Side-chain recognition between a minibinder and NADH-quinone oxidoreductase subunit E

The surface that the binder covers on NADH-quinone oxidoreductase subunit E, from Phyllobacteriaceae, is built from short helices and adjoining loops, and it mixes aliphatic, aromatic and charged side chains. The binder is a 68-residue miniprotein that lays two helices across it.

Target sequence: MSDVAAPVVETKPTTDRAQKPAAEPTTIAPEDFRKPSAIAKPAEADDLKLISGVGPRIEGVLHSLGIYTFAQIAEWQAPEIAWVDDYLNFRGRVARDNWIAQAGALADGGLEEYQRRFGKSPR

Starting binder sequence: PSPEDQAEMAILREIISILKGISQELMRTLLERQDEEEEAIERTKSAYIQTKDMIYELRARLHKLKAQ

Structure prediction before any mutation:
């Protein structure tokens, strides 16, 4: 990620009317990224690999960050999402693969709730 | 920022750029399954984590210098 330095809580419009004229409420400046809260390894960690986009190696890195449960991931807000995405060199994949919604479903009702919300089994 | 701070910031940016390249290669290696040995995977993960920790420390120092 060579340059995210154009930290653009930019509300000034260009003259290009095809651009979104509204504010960018979800844009987080790099200095405002926030490392997610860690927990000690619980007796029953969730299988984070059920989240599409999380494989065994990524799960290992999440464990090193103290992330073990779907409930933890489901509570991430934009600053935490941006932090993890940057930490993993993912360039927006956490949001694009919709980790938060997947974790929320799994935390709320496991595989059955996931299947109800997404219409398929987790990968 | 002073001229000395600006010189330090330039050095930190170069180091961060190099570490980012290293971290990209480490992540690529970690995600590829060419090596099935758990010990080798753990070494790669460890190196990645250390590299990212260094990047984040240098970013924090850079941010403090910018605020001066």
């Amino acid at each position: 990620m060579s340059d995210v330095a154009a930290p653009v809580v930019e509300t000034k419009p260009t003259t290009d009317r095809a651009q979104k004229p509204a504010a960018e409420p979800t844009t987080i400046a790099p200095e405002d990224f926030r490392k997610p809260s860690a927990i000690a390894k619980p007796a029953e960690a969730d299988d984070l690999k059920l989240i599409s986009g999380v494989g065994p190696r990524i799960e290992g890195v999440l464990h090193s960050l103290g992330i073990y449960t779907f409930a933890q991931i489901a509570e991430w807000q934009a600053p935490e999402i941006a932090w993890v995405d940057d930490y993993l060199n993912f360039r927006g994949r956490v949001a694009r693969d919709n980790w938060i919604a997947q974790a929320g479903a799994l935390a709320d009702g496991g595989l059955e709730e996931y299947q109800r919300r997404f219409g398929k089994s987790p990968r | 920022p002073s001229p000395e701070d600006q010189a330090e910031m330039a050095i930190l940016r170069e180091i961060i750029s190099i570490l980012k390249g290293i971290s990209q290669e480490l992540m690529r290696t970690l995600l590829e399954r060419q090596d099935e040995e758990e010990e080798a995977i753990e070494r790669t993960k460890s190196a990645y984590i250390q590299t990212k920790d260094m990047i984040y420390e240098l970013r924090a120092r850079l941010h403090k210098l910018k605020a001066q």

One part of the site runs from target Arg57 to Ser64, another from target Trp83 to Asn89, and target Glu31 lies near the far end of the binder's second helix. All structures here are computed, and every effect on binding is judged from the predicted interface rather than measured. Each variant carries one mutation and is compared with the template, the best design up to that point.

1. His63 to Arg gives a variant that is predicted to bind about as tightly as the template. Binder His63, late in the second helix, rests against target Glu31, whereas arginine forms a hydrogen bond to that residue's backbone. Elsewhere, binder Tyr56 loses its hydrogen bond to the backbone of target Tyr87. The gains and losses may simply cancel, and the template is unchanged.

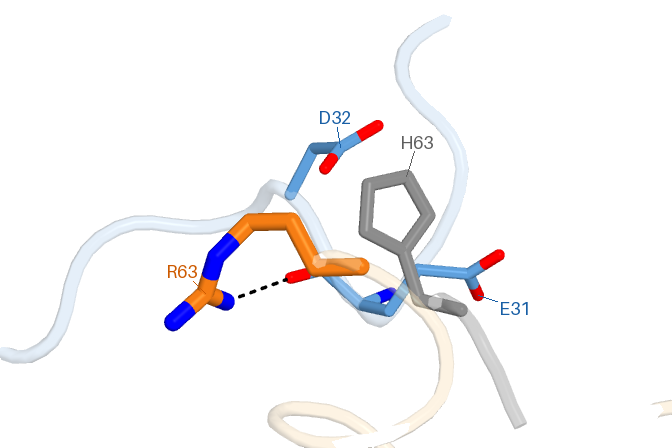
His63 to Arg beside target Glu31 and Asp32, with the old side chain in gray, the new one in orange and target residues in blue. Dashes in these pictures mark polar contacts in a single prediction; some don't hold up in repeat predictions, and the text doesn't count them.

2. With Tyr56 to Met, computed affinity falls far below that of the template. Binder Tyr56, on the second helix, lies against target Trp83 and Tyr87 and hydrogen-bonds to target Asp86 and the Tyr87 backbone. The variant cannot be placed reliably on the target. Methionine has neither a ring nor a hydroxyl, and either loss could be responsible. Tyrosine stays.

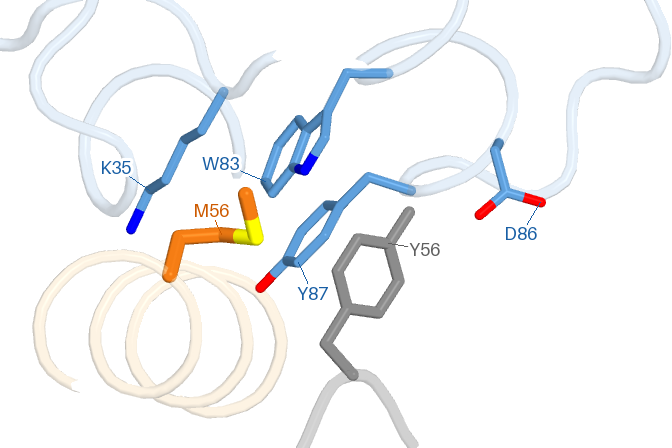
Tyr56 to Met, overlaid on the template's pose, with target Lys35, Trp83, Asp86 and Tyr87.

3. After Tyr56 to Phe, the target is expected to be bound far less well than by the template. Again no dependable binding arrangement emerges, although phenylalanine retains a ring that could meet target Trp83 and Tyr87. Only the hydroxyl is missing, which suggests that its hydrogen bonding, probably to target Asp86 above all, helps hold the binder in place. The mutation is dropped.

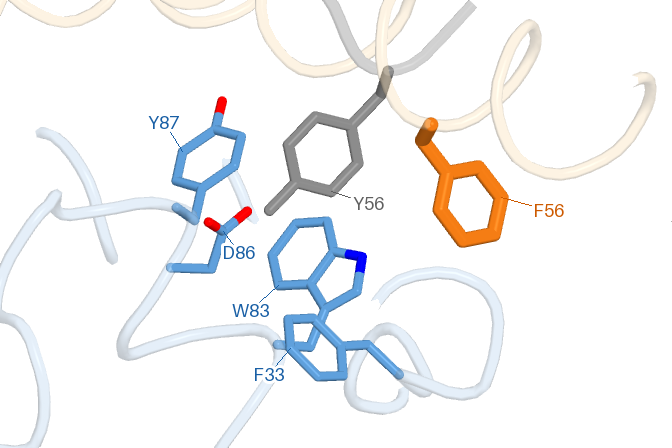
Tyr56 to Phe among target Phe33, Trp83, Asp86 and Tyr87.

4. Leu31 to Thr, set against the template, is much weaker in the prediction. Binder Leu31, on the first helix, makes a nonpolar contact with target Ile58. With threonine the binder's position is uncertain, so new contacts cannot be assigned. A shorter, partly polar side chain probably covers the isoleucine poorly, and its branching close to the backbone also suits a helix less well. Leucine is retained.

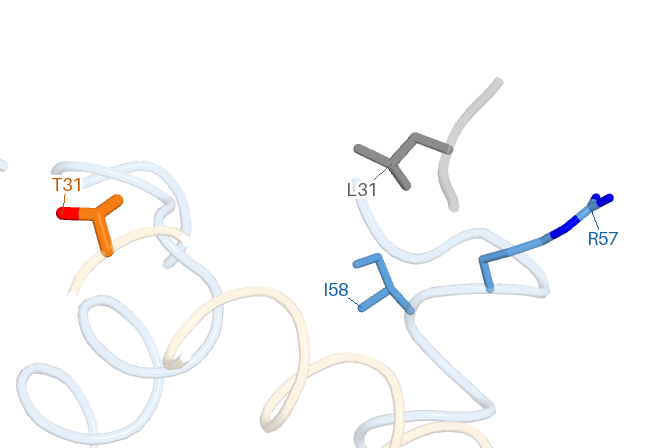
Leu31 to Thr, superimposed on the template's pose, beside target Arg57 and Ile58.

5. The Tyr48 to Asn variant is predicted to bind far more weakly than the template. From the second helix, binder Tyr48 forms hydrogen bonds to target Asn89 and the backbone of target Tyr87, while the variant yields no trustworthy complex. Asparagine can also form hydrogen bonds, but it is probably too short to reach these partners and leaves the space of the ring unfilled. The template stands.

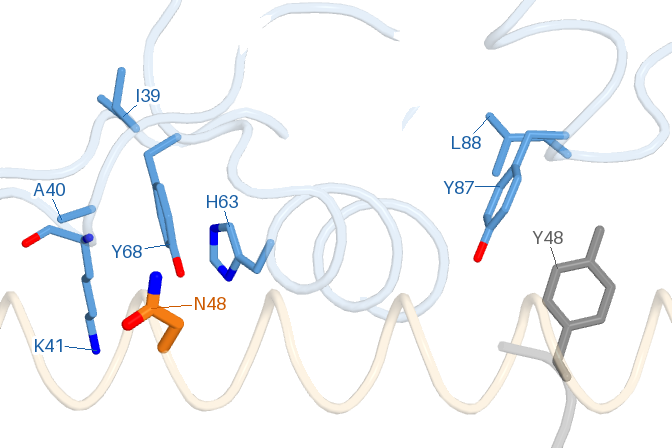
Tyr48 to Asn, overlaid on the template's pose, with target residues including His63, Tyr68, Tyr87 and Leu88.

6. With Lys52 to Met, modelled affinity rises far above that of the template. Binder Lys52, on the second helix, lies against target Tyr87 and hydrogen-bonds to target Asn89 and the backbones of Asp86 and Tyr87. Methionine keeps only the packing against Tyr87. On the first helix, however, binder Lys20 gains a salt bridge to target Asp86 and a hydrogen bond to target Asn89, and binder Gln24 settles against that asparagine. Binder Tyr56 gives up its bond to the target Tyr87 backbone. A plausible reading is that methionine fits beside the aromatic ring without the cost of burying a charge, leaving the polar partners to Lys20. This variant becomes the template.

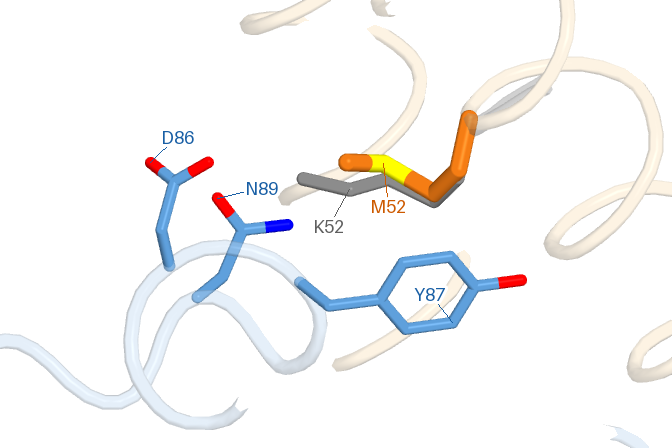
Lys52 to Met beside target Asp86, Tyr87 and Asn89.

7. Following Ser23 to Lys, the target is expected to be held much less firmly than by the template. Binder Ser23, on the first helix, forms a hydrogen bond to target Asn89. The lysine variant has no well-defined placement, perhaps because a long, charged side chain cannot fit where a small hydroxyl approaches the target's loop. Serine is kept.

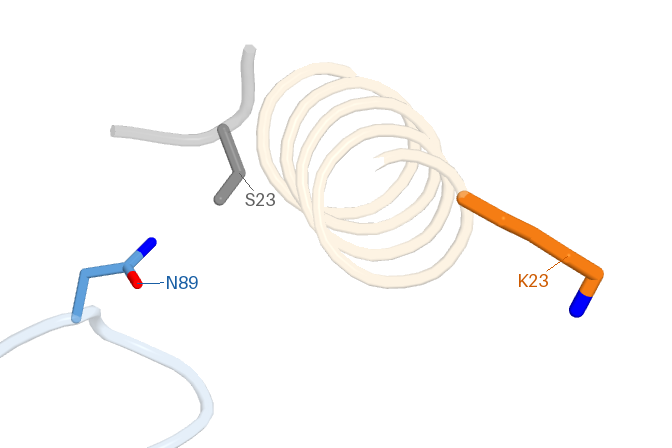
Ser23 to Lys, superimposed on the template's pose, next to target Asn89.

8. Glu36 to Tyr and the template are roughly equivalent in predicted binding. Position 36 lies in the loop between the binder's helices, and neither side chain makes lasting contact with the target. That probably explains why exchanging a charge for an aromatic ring matters so little. The mutation is not carried forward.

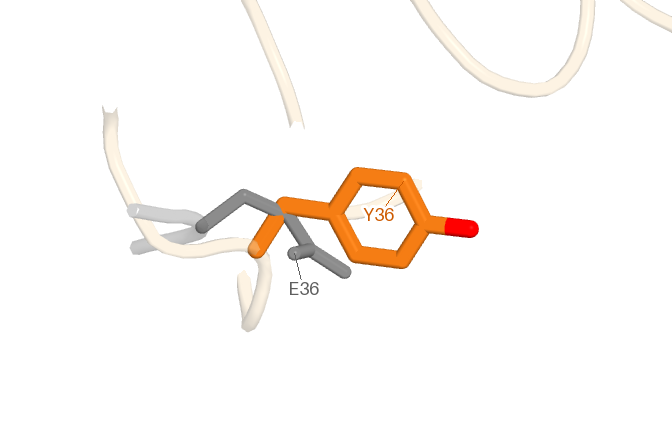
Glu36 to Tyr, with no target residue near enough to be drawn.

9. The His63 to Tyr variant is predicted to bind more tightly than the template. Both side chains rest against target Glu31, so the contacts alone do not explain the gain. The larger ring may offer a broader packing face than either histidine or the flexible arginine tried earlier. Tyr63 joins Met52 in the template.

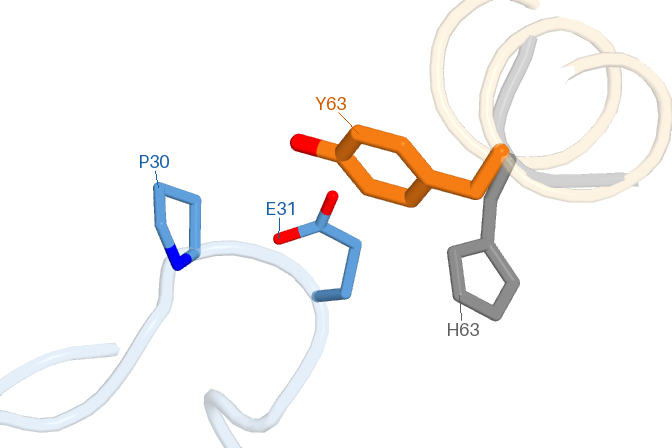
His63 to Tyr, with the previous binder overlaid on the new pose, beside target Pro30 and Glu31.

10. With Leu31 to Gln, computed affinity declines steeply relative to the template. Leucine meets target Ile58, whereas glutamine leaves the binding geometry unresolved. Glutamine is long enough and sits comfortably in helices, so the feature it shares with threonine, polarity, is the likelier cause of both results. Leucine remains.

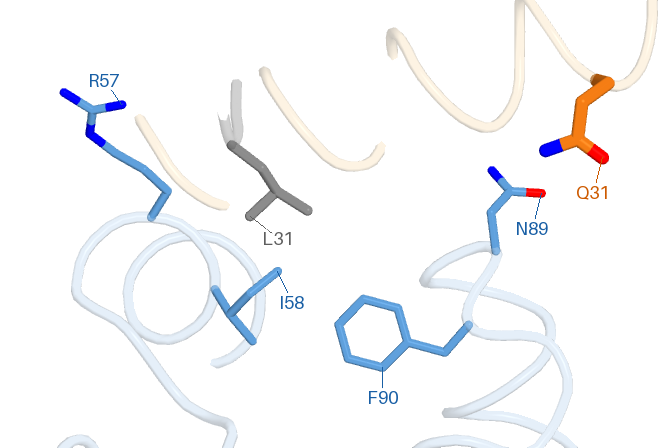
Leu31 to Gln, overlaid on the template's pose, with target Arg57, Ile58, Asn89 and Phe90.

11. After Leu30 to Phe, the target is expected to be bound less well than by the template. Binder Leu30, on the first helix, lies against target Arg57 and hydrogen-bonds to it through its own backbone. Phenylalanine preserves these contacts and also reaches target Val61. Meanwhile, binder Lys45 loses touch with that valine and gains a hydrogen bond to the backbone of target Gly60. The ring may therefore be displacing a neighbor rather than filling a vacancy. The mutation is discarded.

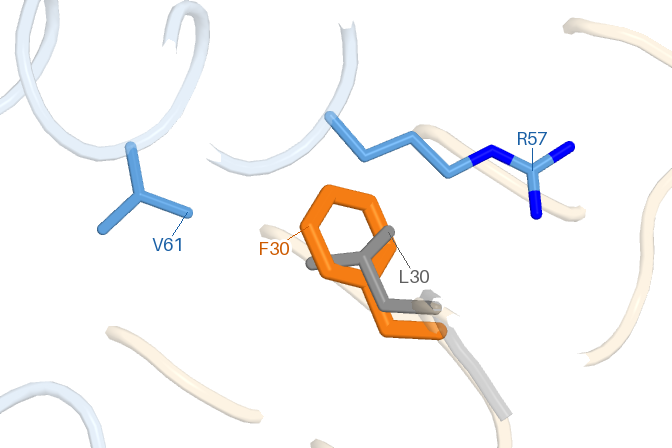
Leu30 to Phe beside target Arg57 and Val61.

12. Gln34 to Asn, compared with the template, is about equal in modelled strength. Binder Gln34, in the connecting loop, only grazes target Arg57, and the shorter asparagine has no persistent partner on the target. So marginal a contact apparently contributes little, and the template keeps its glutamine.

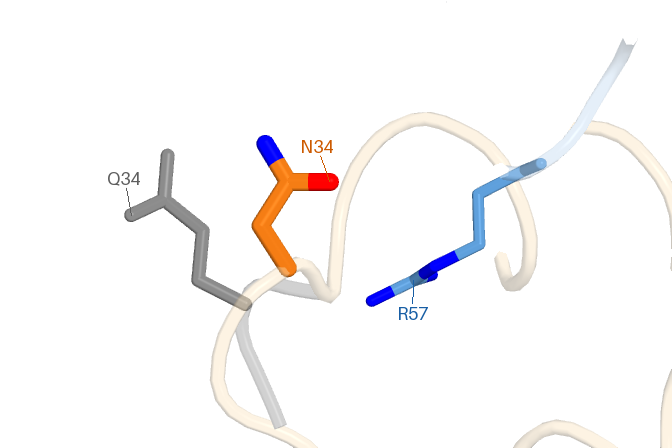
Gln34 to Asn near target Arg57.

13. The Ile49 to Tyr variant is predicted to bind more weakly than the template. Binder Ile49, on the second helix, touches target Ser64, and tyrosine extends the contact to target Val61. Hydrogen bonds appear from binder Lys20 to the backbone of target Asp86, and between the backbone of binder Gln34 and target Arg57. Binder Lys45, however, loses its packing against target Gly60 and Val61. As at position 30, a bulky ring near the valine seems to disturb an existing fit, and the added contacts do not compensate. Isoleucine stays.

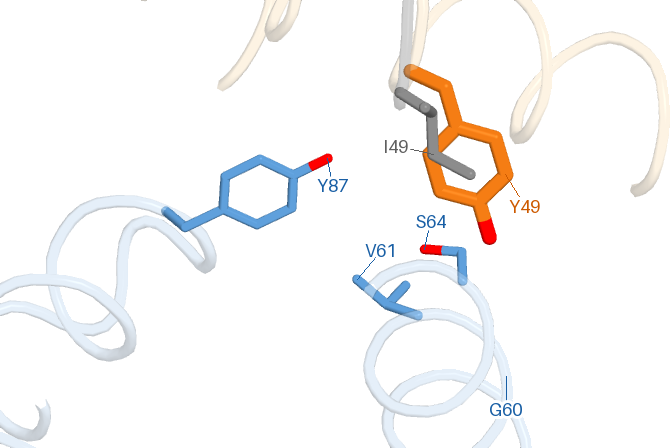
Ile49 to Tyr with target Gly60, Val61, Ser64 and Tyr87.

14. With Lys20 to Arg, computed affinity improves on that of the template. Arginine keeps the lysine's salt bridge to target Asp86 and hydrogen bond to target Asn89, and it adds a hydrogen bond to the Asp86 backbone. Its flat guanidinium group spreads donors over a wider span than lysine's amine, which probably suits this cluster of acceptors. Arg20 enters the template.

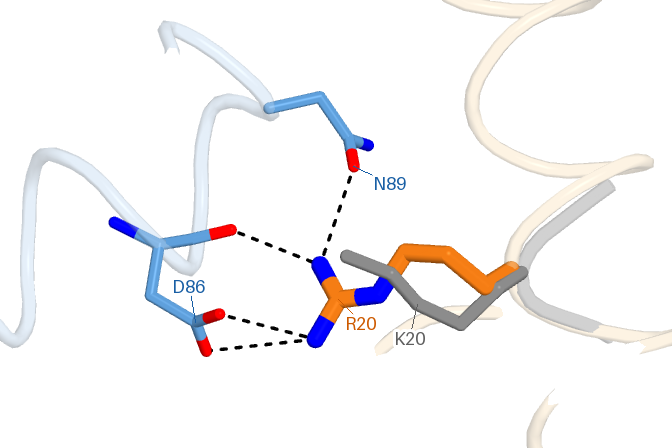
Lys20 to Arg beside target Asp86 and Asn89.

15. Following Tyr48 to Phe, the target is expected to be held less firmly than by the template. In this template, binder Tyr48 lies against target Tyr87 as well as hydrogen-bonding to its backbone and to target Asn89. Phenylalanine retains the packing but loses the hydrogen bonds. The penalty is milder than with asparagine, suggesting that ring and hydroxyl each contribute, although the two variants come from different templates. Tyrosine is retained.

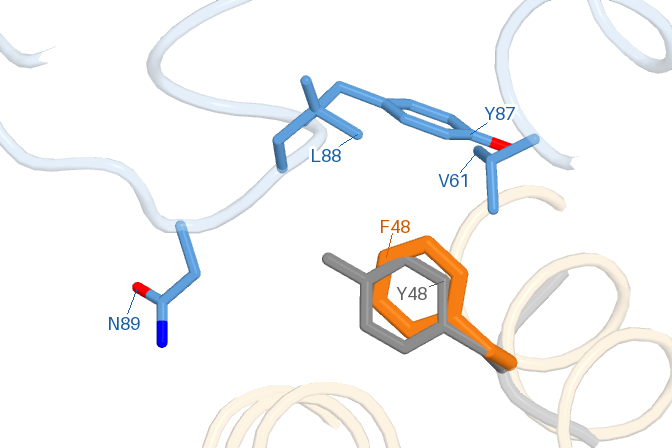
Tyr48 to Phe among target Val61, Tyr87, Leu88 and Asn89.

16. Lys45 to Glu is about level with the template in predicted binding. Binder Lys45, on the second helix, lies across target Gly60 and Val61, while glutamate touches only the glycine. Tolerance of a reversed charge suggests that this position supplies modest packing and little electrostatic attraction. The template is unchanged.

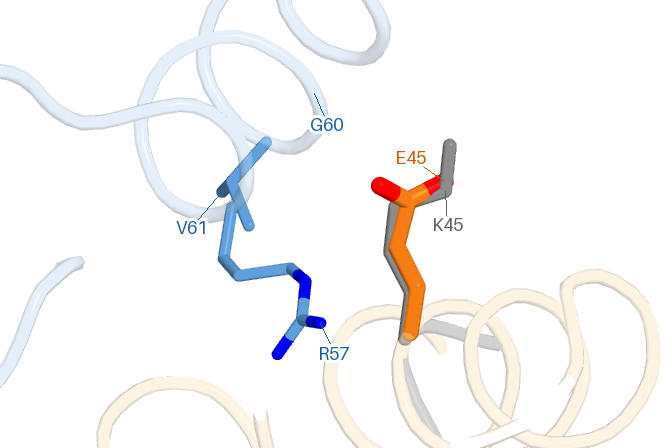
Lys45 to Glu near target Arg57, Gly60 and Val61.

The best design of the series combines Lys52 to Met, His63 to Tyr and Lys20 to Arg. It is predicted to bind far better than the starting design, and its interface is modelled with confidence.

Final binder sequence: PSPEDQAEMAILREIISILRGISQELMRTLLERQDEEEEAIERTKSAYIQTMDMIYELRARLYKLKAQ

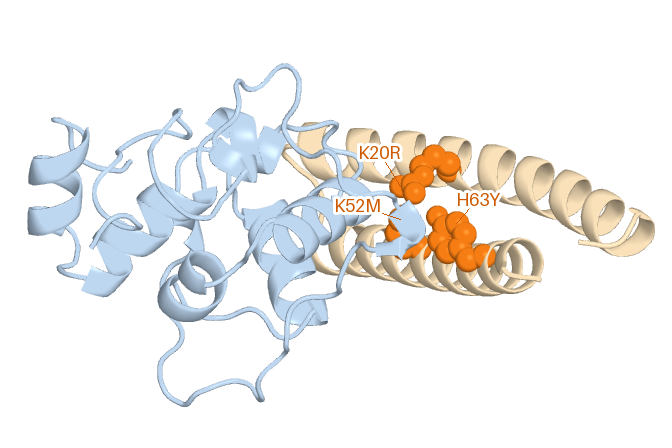
The whole final complex, with the target in pale blue, the binder in pale orange and binder Arg20, Met52 and Tyr63 as orange spheres.

The predictions favor a binder that meets target Trp83, Asp86, Tyr87 and Asn89 with close packing and well-placed hydrogen bonds. This calls for tyrosines at binder positions 48 and 56, hydroxyls included, a small serine at 23, a nonpolar methionine in preference to lysine at 52, and arginine at 20. Binder Arg59 also pairs with target Asp86, though no variant tests it. Around target Arg57, Ile58 and Ser64, the models prefer aliphatic side chains: binder Leu30, Leu31 and Ile49, alongside the untested Met27. At the edge of the site they favor binder Tyr63, which in the final complex rests on target Pro30 and Glu31, with binder Lys66 forming a salt bridge to that glutamate.

The changes to avoid, on these predictions, are polar residues at binder position 31, a long charged side chain at 23, aromatic bulk at 30 or 49, and removal of the hydroxyl at 48 or 56. Loop positions 34 and 36, and the charge at 45, appear to leave more freedom.